The target was a DUF1871 family protein from Alphaproteobacteria. Its site combined helical surfaces from both ends of the chain with an exposed loop, and the binder was a helical, 92-residue minibinder.

Target sequence: MVRLVLHWAWDPIGVRGIPEAIDEYDGYAPAVFELLQRHAPIPEIADYLIHITRDRMGLEPDQNKSLDVAALLTGLHTIQG

Starting binder: QSKEEKKFKYHVEKFPEIRPLIELFLEKQGVDVKEIFEEAKELSKEKKEFKEKMVKYGKEEFGMSEEEVYENVFLPMLVIELYMEKKAKRNQ

In silico complex, binder last:
């Protein structure tokens, strides 16, 4: 679930639609999953995504998108259990 | 595990079960689930090359039919993309 959301909803590089790149963001999924498991607030999850976008990828982060992705992750995690 | 094995596990473990989770999430957000999936079907017509690649991978890696890949993998992914675009527009 987390890997899928990172690829299709977050995708700061813009690789969705390239099947060979479906695992591009898998390296970040464990940290996101850990944040979800400890019930980190949405702003904290968004800050992690912003940090990765800016500091690891060298891209300009989108704060509203990061909050929306964090809310999506939290909502799906809560439903899944 | 190789990169190909990792991709295979990703598809098998998550795709068949993700559609119901997305539908329930969207209902909780007040989104018309039927409408957004119909919108995704229209969008899929513009993404034929990507659809063909996903169908090929689904058939080769999981033994899924074209219909199974389309309904349970491809459309739910397009729905996520559409949902995020709609959220972004409302924030402008």
């Amino acid at each position: 679930m987390v890997r899928l959301v990172l690829h299709w909803a977050w995708d700061p590089i813009g690789v969705r639609g390239i099947p060979e790149a479906i695992d591009e963001y898998d390296g970040y999924a464990p940290a996101v999953f850990e944040l979800l498991q400890r019930h980190a607030p949405i702003p904290e999850i968004a800050d992690y995504l912003i940090h990765i976008t800016r500091d690891r990828m060298g891209l300009e982060p989108d704060q509203n998108k990061s909050l929306d992705v964090a809310a999506l992750l939290t909502g799906l995690h809560t439903i899944q259990g | 595990q190789s990169k190909e094995e990792k991709k295979f596990k990703y598809h098998v473990e998550k795709f068949p079960e993700i559609r119901p989770l997305i539908e329930l999430f969207l209902e909780k957000q007040g989104v018309d689930v039927k409408e957004i999936f119909e919108e995704a079907k229209e969008l899929s017509k513009e993404k034929k090359e990507f659809k063909e690649k996903m169908v090929k991978y689904g058939k080769e890696e999981f033994g899924m039919s074209e219909e199974e890949v389309y309904e349970n993998v491809f459309l739910p992914m397009l729905v996520i993309e559409l949902y995020m675009e709609k959220k972004a527009k409302r924030n402008q």

All structures and binding effects here were computed, not measured. Each mutant was made from, and compared with, the current lead, meaning the best binder up to that point.

The first substitution, p.Lys87His, replaced a lysine in binder helix 4 that lay against target Asp68. On introducing it, we saw far looser predicted binding. The model could not place the binder reliably, perhaps because the shorter, mostly neutral histidine was a poor partner for the carboxylate.

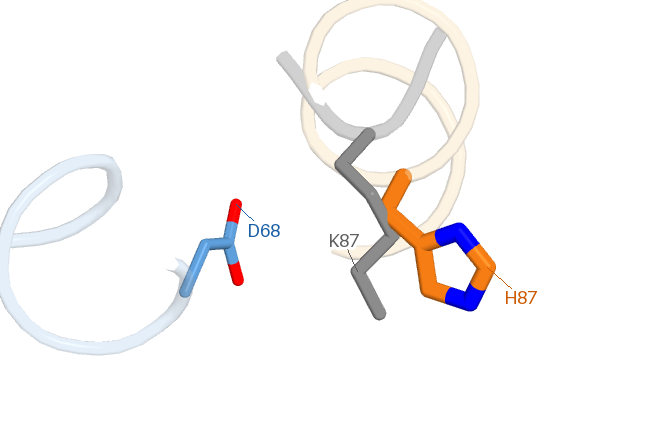
Binder p.Lys87His beside target Asp68, with the old side chain gray, the new one orange and the target blue. In every panel, a dashed line is a polar contact in that particular model; the description keeps to bonds found in a majority of the models.

At the same position, p.Lys87Arg swapped the lysine facing target Asp68 for another cation. Modeling suggested that the binder gained affinity, and this mutant became the current lead. Arginine kept the contact and added a salt bridge, probably because its long side chain and broad guanidinium group met the carboxylate more easily.

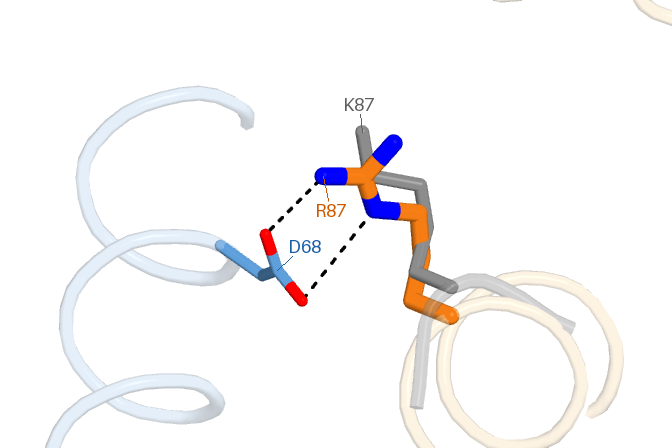
Binder p.Lys87Arg beside target Asp68.

Also in helix 4, p.Met77Leu replaced a methionine resting on target Trp8. The predicted consequence was preserved binding, and the lead kept methionine. Leucine touched the same ring, suggesting that either hydrophobic side chain could serve.

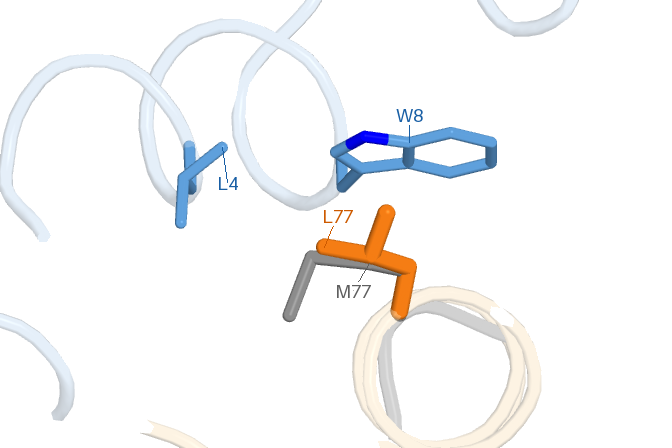
Binder p.Met77Leu with target Leu4 and Trp8.

In helix 1, p.Lys7Tyr and p.Leu21Phe replaced a lysine salt-bridged to target Asp23 and a leucine touching target Gln80. Afterward, the binder was predicted to hold on more tightly than the current lead, so both were carried forward. The tyrosine lay along target His7, Gly17, Ile18, Pro19 and Ile22, hydrogen-bonding to that histidine and the glycine backbone, while the phenylalanine covered target Ile79 and Gln80. Either ring might have helped by burying more surface.

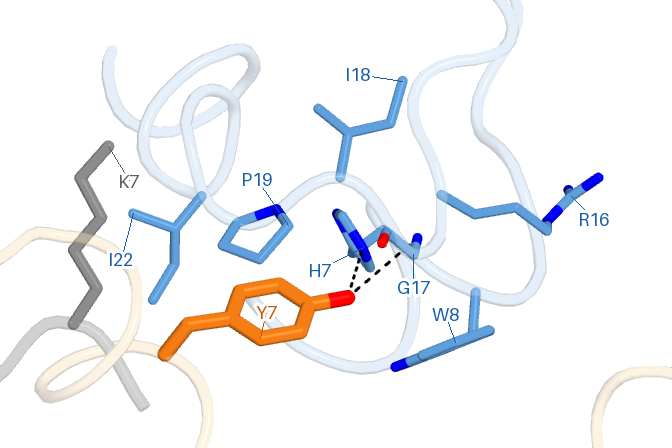
Binder p.Lys7Tyr near target His7, Gly17, Pro19 and Ile22, with the old binder laid onto the new pose.

With p.Met84Leu, a helix 4 methionine touching target Ala9 and Asp68 became branched. Predicted affinity went down. Leucine kept both partners, but binder Ile80 lost contact with target Trp8, so the less flexible side chain may have disturbed nearby packing.

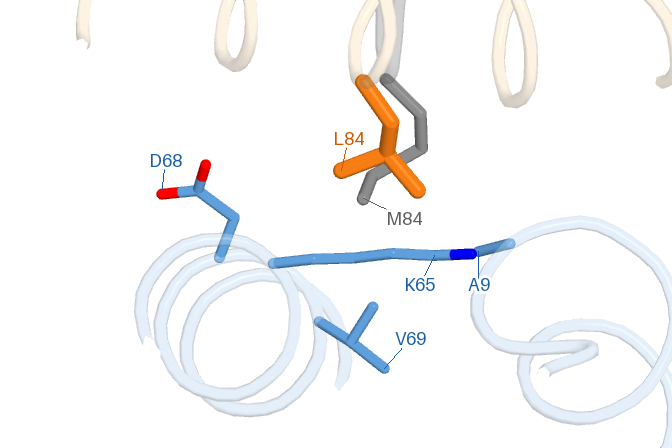
Binder p.Met84Leu with target Ala9, Lys65, Asp68 and Val69.

Next, p.Tyr10Ile removed a ring lying on target Arg3 and Leu4, while p.Met84Gln changed the methionine against target Ala9 and Asp68. Checked in silico, the pair looked like a major downgrade. No dependable complex emerged. Lost aromatic packing or a polar amide in a partly hydrophobic spot could have been responsible.

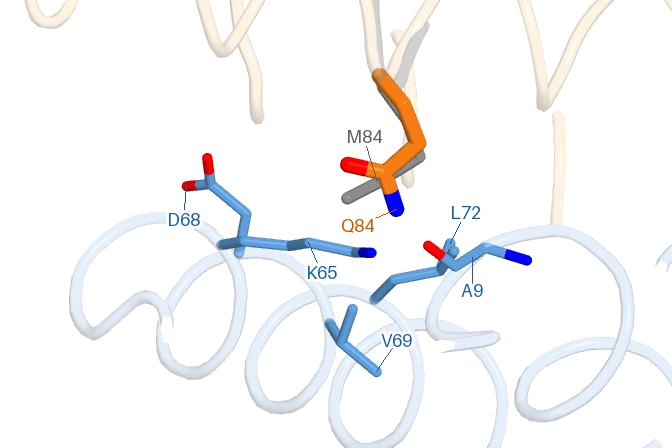
Binder p.Met84Gln, laid onto the earlier pose, near target Ala9, Asp68, Val69 and Leu72.

Together, p.Tyr7Val and p.Phe21Asn removed the ring spanning target His7 and the loop, and the ring over target Ile79 and Gln80. With both introduced, modelled binding was looser. Valine reached only target Pro19, asparagine only target Ile79, and binder Glu81 lost its salt bridge to target Arg16. Binder Lys14 also approached the like-charged target Arg3. Any of these changes could have contributed.

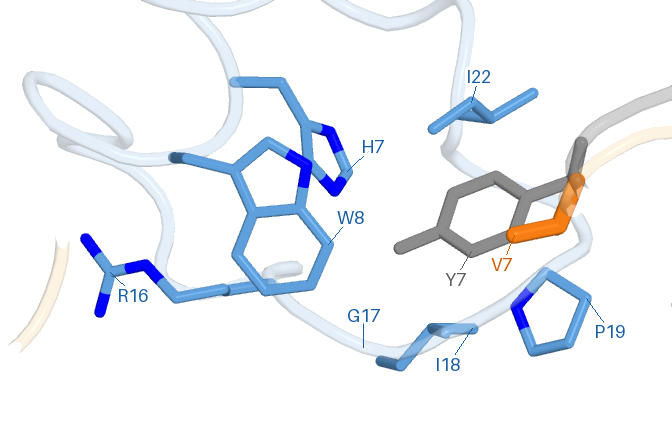
Binder p.Tyr7Val near target His7, Gly17, Pro19 and Ile22.

Another helix 1 mutant combined p.Glu4Met, where glutamate grazed target Pro19, with p.Phe25Ile, where the ring covered target Ala71, Leu72 and Gly75. Modeling suggested a large loss of affinity, with no trustworthy binding orientation. The small alanine and glycine plausibly left a shallow patch suited to a flat ring, although neither substitution was tested alone.

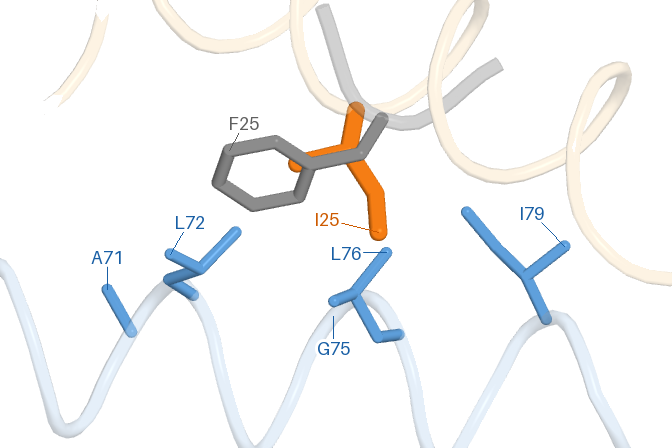
Binder p.Phe25Ile, laid onto the earlier pose, near target Ala71, Leu72 and Gly75.

Then p.Phe8Tyr altered a helix 1 ring just brushing target Pro19, and p.Arg87Tyr replaced the arginine paired with target Asp68. The computed consequence was weakened binding. Binder Tyr8 settled against target Pro19, but binder Tyr87 found no lasting partner, making the missing salt bridge a plausible cause.

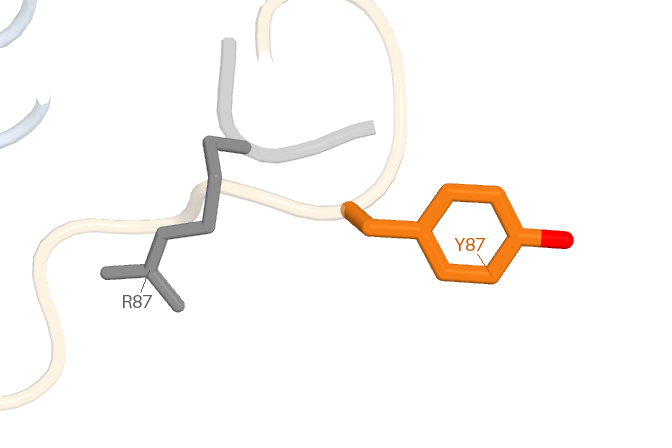
Binder p.Arg87Tyr, with the old binder laid onto the new pose and no target residue close enough to draw.

In helix 1, p.Leu24Lys put a charge where leucine had touched target Ile79. The mutant was expected to hold on about as tightly as the current lead and was not adopted. Lysine kept the contact, presumably through its hydrocarbon stem.

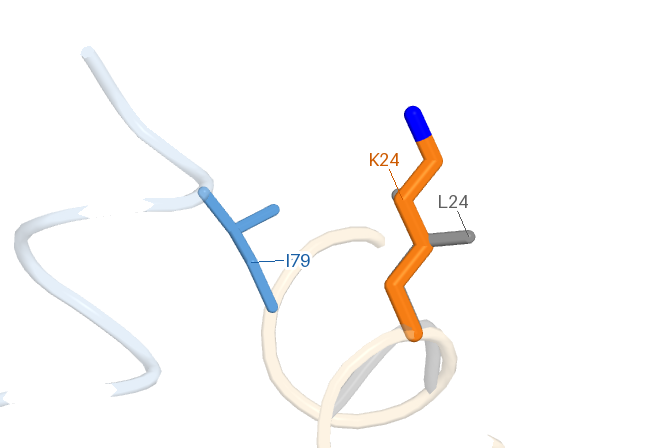
Binder p.Leu24Lys beside target Ile79.

In helix 4, p.Glu81Lys changed a glutamate that touched target Trp8 and paired with target Arg16, while p.Arg87Gln changed the partner of target Asp68. Predicted affinity fell sharply. The new side chains still met the target's Arg16 and Asp68, respectively, but both salt bridges were gone. Contact without complementary charge was apparently insufficient.

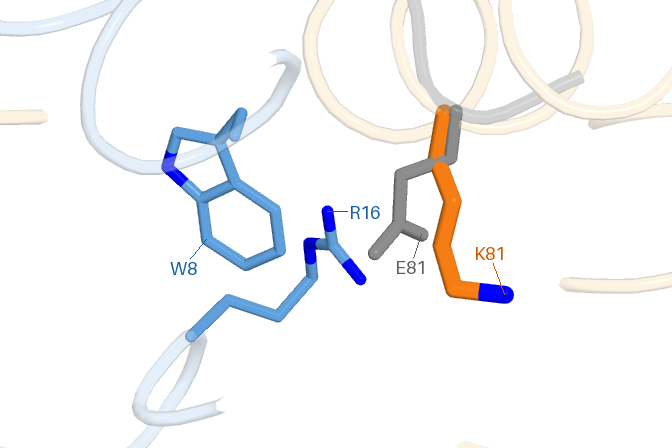
Binder p.Glu81Lys with target Trp8 and Arg16.

On its own, p.Arg87Trp exchanged the arginine bridging to target Asp68 for an indole. In silico, it looked like a severe downgrade, and the binder's placement became uncertain. As with histidine, a rigid ring probably could not stand in for a flexible cation.

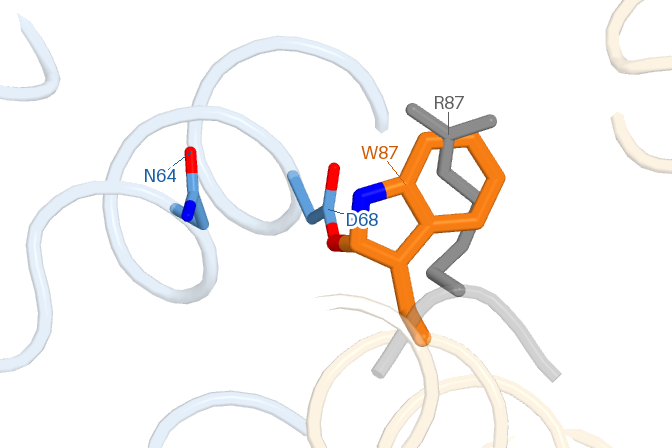
Binder p.Arg87Trp with target Asn64 and Asp68.

With p.Tyr7Ala, a methyl group replaced the tyrosine side chain that lay along the target loop and hydrogen-bonded to target His7 and Gly17. On introducing it, we saw tighter predicted binding, and this mutant became the current lead. Alanine touched target Asp23, binder Phe8 settled onto target Pro19 and Ile22, and binder Glu4 replaced binder Lys3 against target Glu20. Less bulk may have let the helix seat better. Valine was also smaller than tyrosine, but its effect had been confounded by p.Phe21Asn.

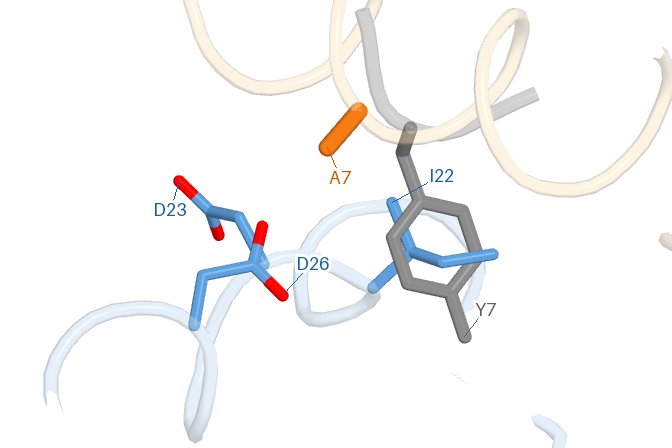
Binder p.Tyr7Ala near target Ile22, Asp23 and Asp26, with the old binder laid onto the new pose.

One turn along, p.His11Leu replaced a histidine nestled among target Leu4, His7, Trp8 and Ile22 and hydrogen-bonded to that tryptophan. Modeling suggested that the binder lost much of its affinity, and no convincing complex formed. Leucine could not supply the hydrogen bond and may also have fitted the space poorly.

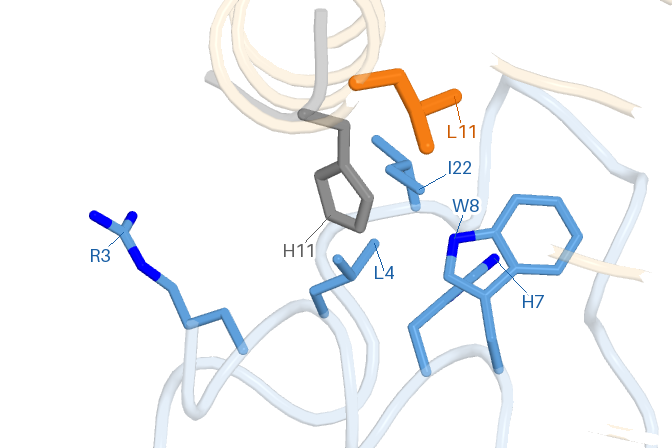
Binder p.His11Leu among target Leu4, His7, Trp8 and Ile22.

Back in helix 4, p.Ile80Pro replaced an isoleucine on target Trp8 and Ala9, and p.Arg87Met replaced the arginine at target Asp68. The predicted consequence was greatly weakened binding, without a reliable arrangement of the chains. Proline can disrupt a helix and methionine cannot form a salt bridge, so both were suspects.

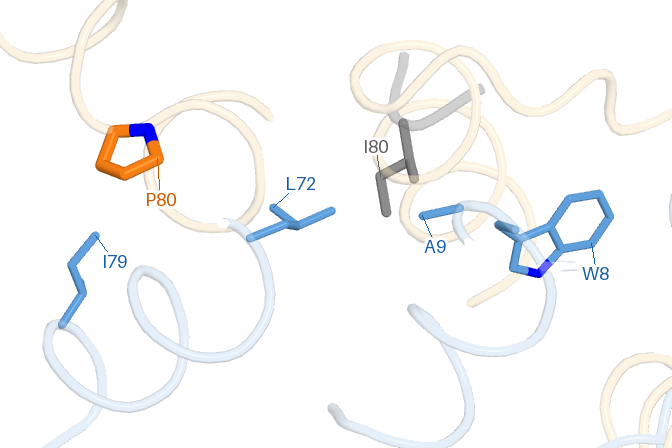
Binder p.Ile80Pro, laid onto the earlier pose, with target Trp8, Ala9, Leu72 and Ile79.

In helix 1, p.Ile18Trp enlarged a side chain touching target Met1 and Leu4, and p.Leu24Tyr enlarged one touching target Ile79. Afterward, the binder was predicted to hold on far more loosely than the current lead. Crowding was possible, but the complex was too uncertain for contacts to explain the result.

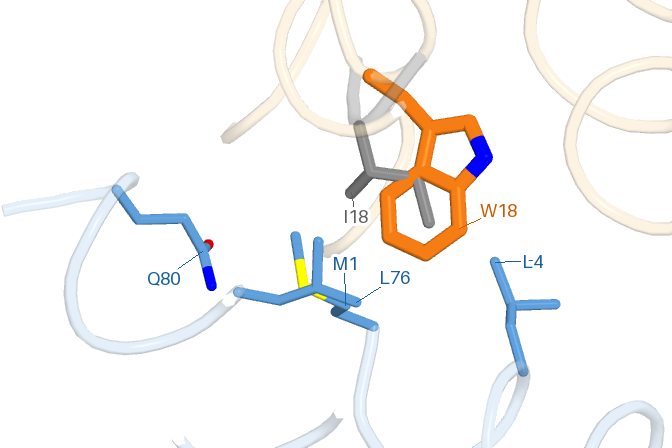
Binder p.Ile18Trp with target Met1, Leu4, Leu76 and Gln80.

In helix 3, p.Phe50Ser replaced a ring set against target Trp8, Gly17, Ile18 and Pro19. Predicted affinity dropped steeply. Serine only skimmed target Gly17, and binder Glu81 lost contact with target Trp8. The small polar side chain probably left a hydrophobic hollow unfilled.

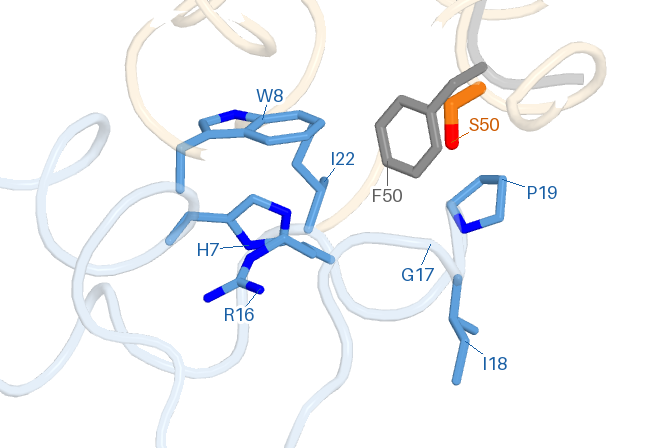
Binder p.Phe50Ser near target Trp8, Gly17, Ile18 and Pro19.

With p.Phe8Val, the helix 1 ring now lying on target Pro19 and Ile22 became a short, branched side chain. Checked in silico, it looked like a downgrade. Valine kept only target Ile22, apparently lacking the reach to span both, and binder Glu4 sat close to the like-charged target Glu20.

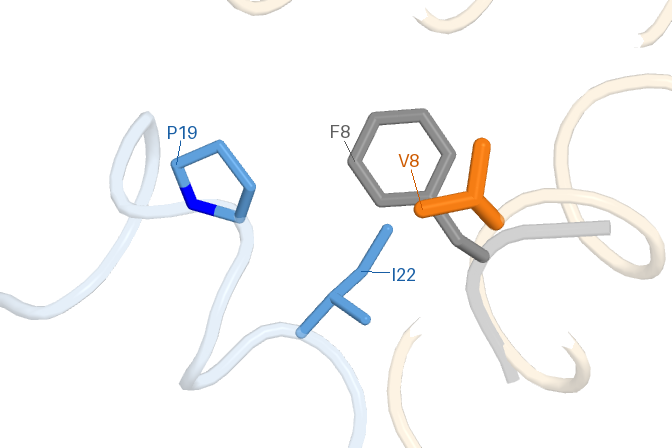
Binder p.Phe8Val with target Pro19 and Ile22.

The best design overall differed from the start by p.Lys7Ala, p.Leu21Phe and p.Lys87Arg. It was predicted to bind far better, with a confidently modelled interface.

Final binder: QSKEEKAFKYHVEKFPEIRPFIELFLEKQGVDVKEIFEEAKELSKEKKEFKEKMVKYGKEEFGMSEEEVYENVFLPMLVIELYMEKRAKRNQ

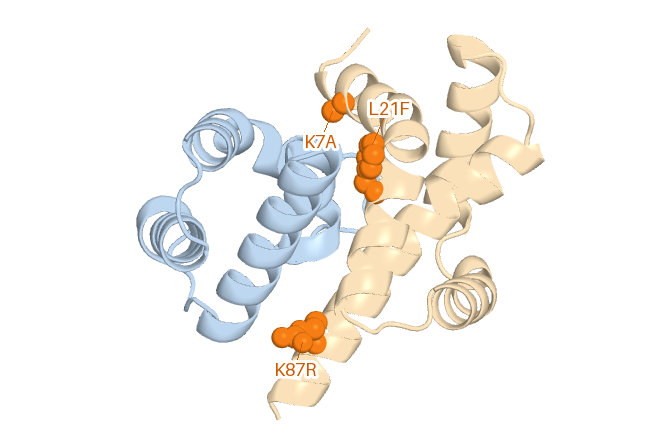
The whole final complex, with the target pale blue, the binder pale orange and side chains that differ from the start as orange spheres.

For this target, the predictions favored hydrophobic packing around its Trp8 and loop, supported by complementary charges. Single substitutions argued for aromatic rings at binder positions 50 and 8, a hydrogen-bonding histidine at 11, flexible methionine at 84, and arginine at 87 to pair with target Asp68. At binder position 7, alanine outperformed tyrosine despite the ring's extensive contacts.

Support for binder Glu81 opposite target Arg16, and for binder Tyr10, Ile18, Phe21, Phe25 and Ile80, was less direct because it came from double mutants. The binder tolerated leucine at 77 and lysine at 24. The predictions disfavored rings or uncharged residues at binder position 87, leucine at 11 or 84, and small side chains at 50 or 8. More tentatively, they also disfavored charge reversal at 81, proline at 80 and added bulk at 18 and 24 together.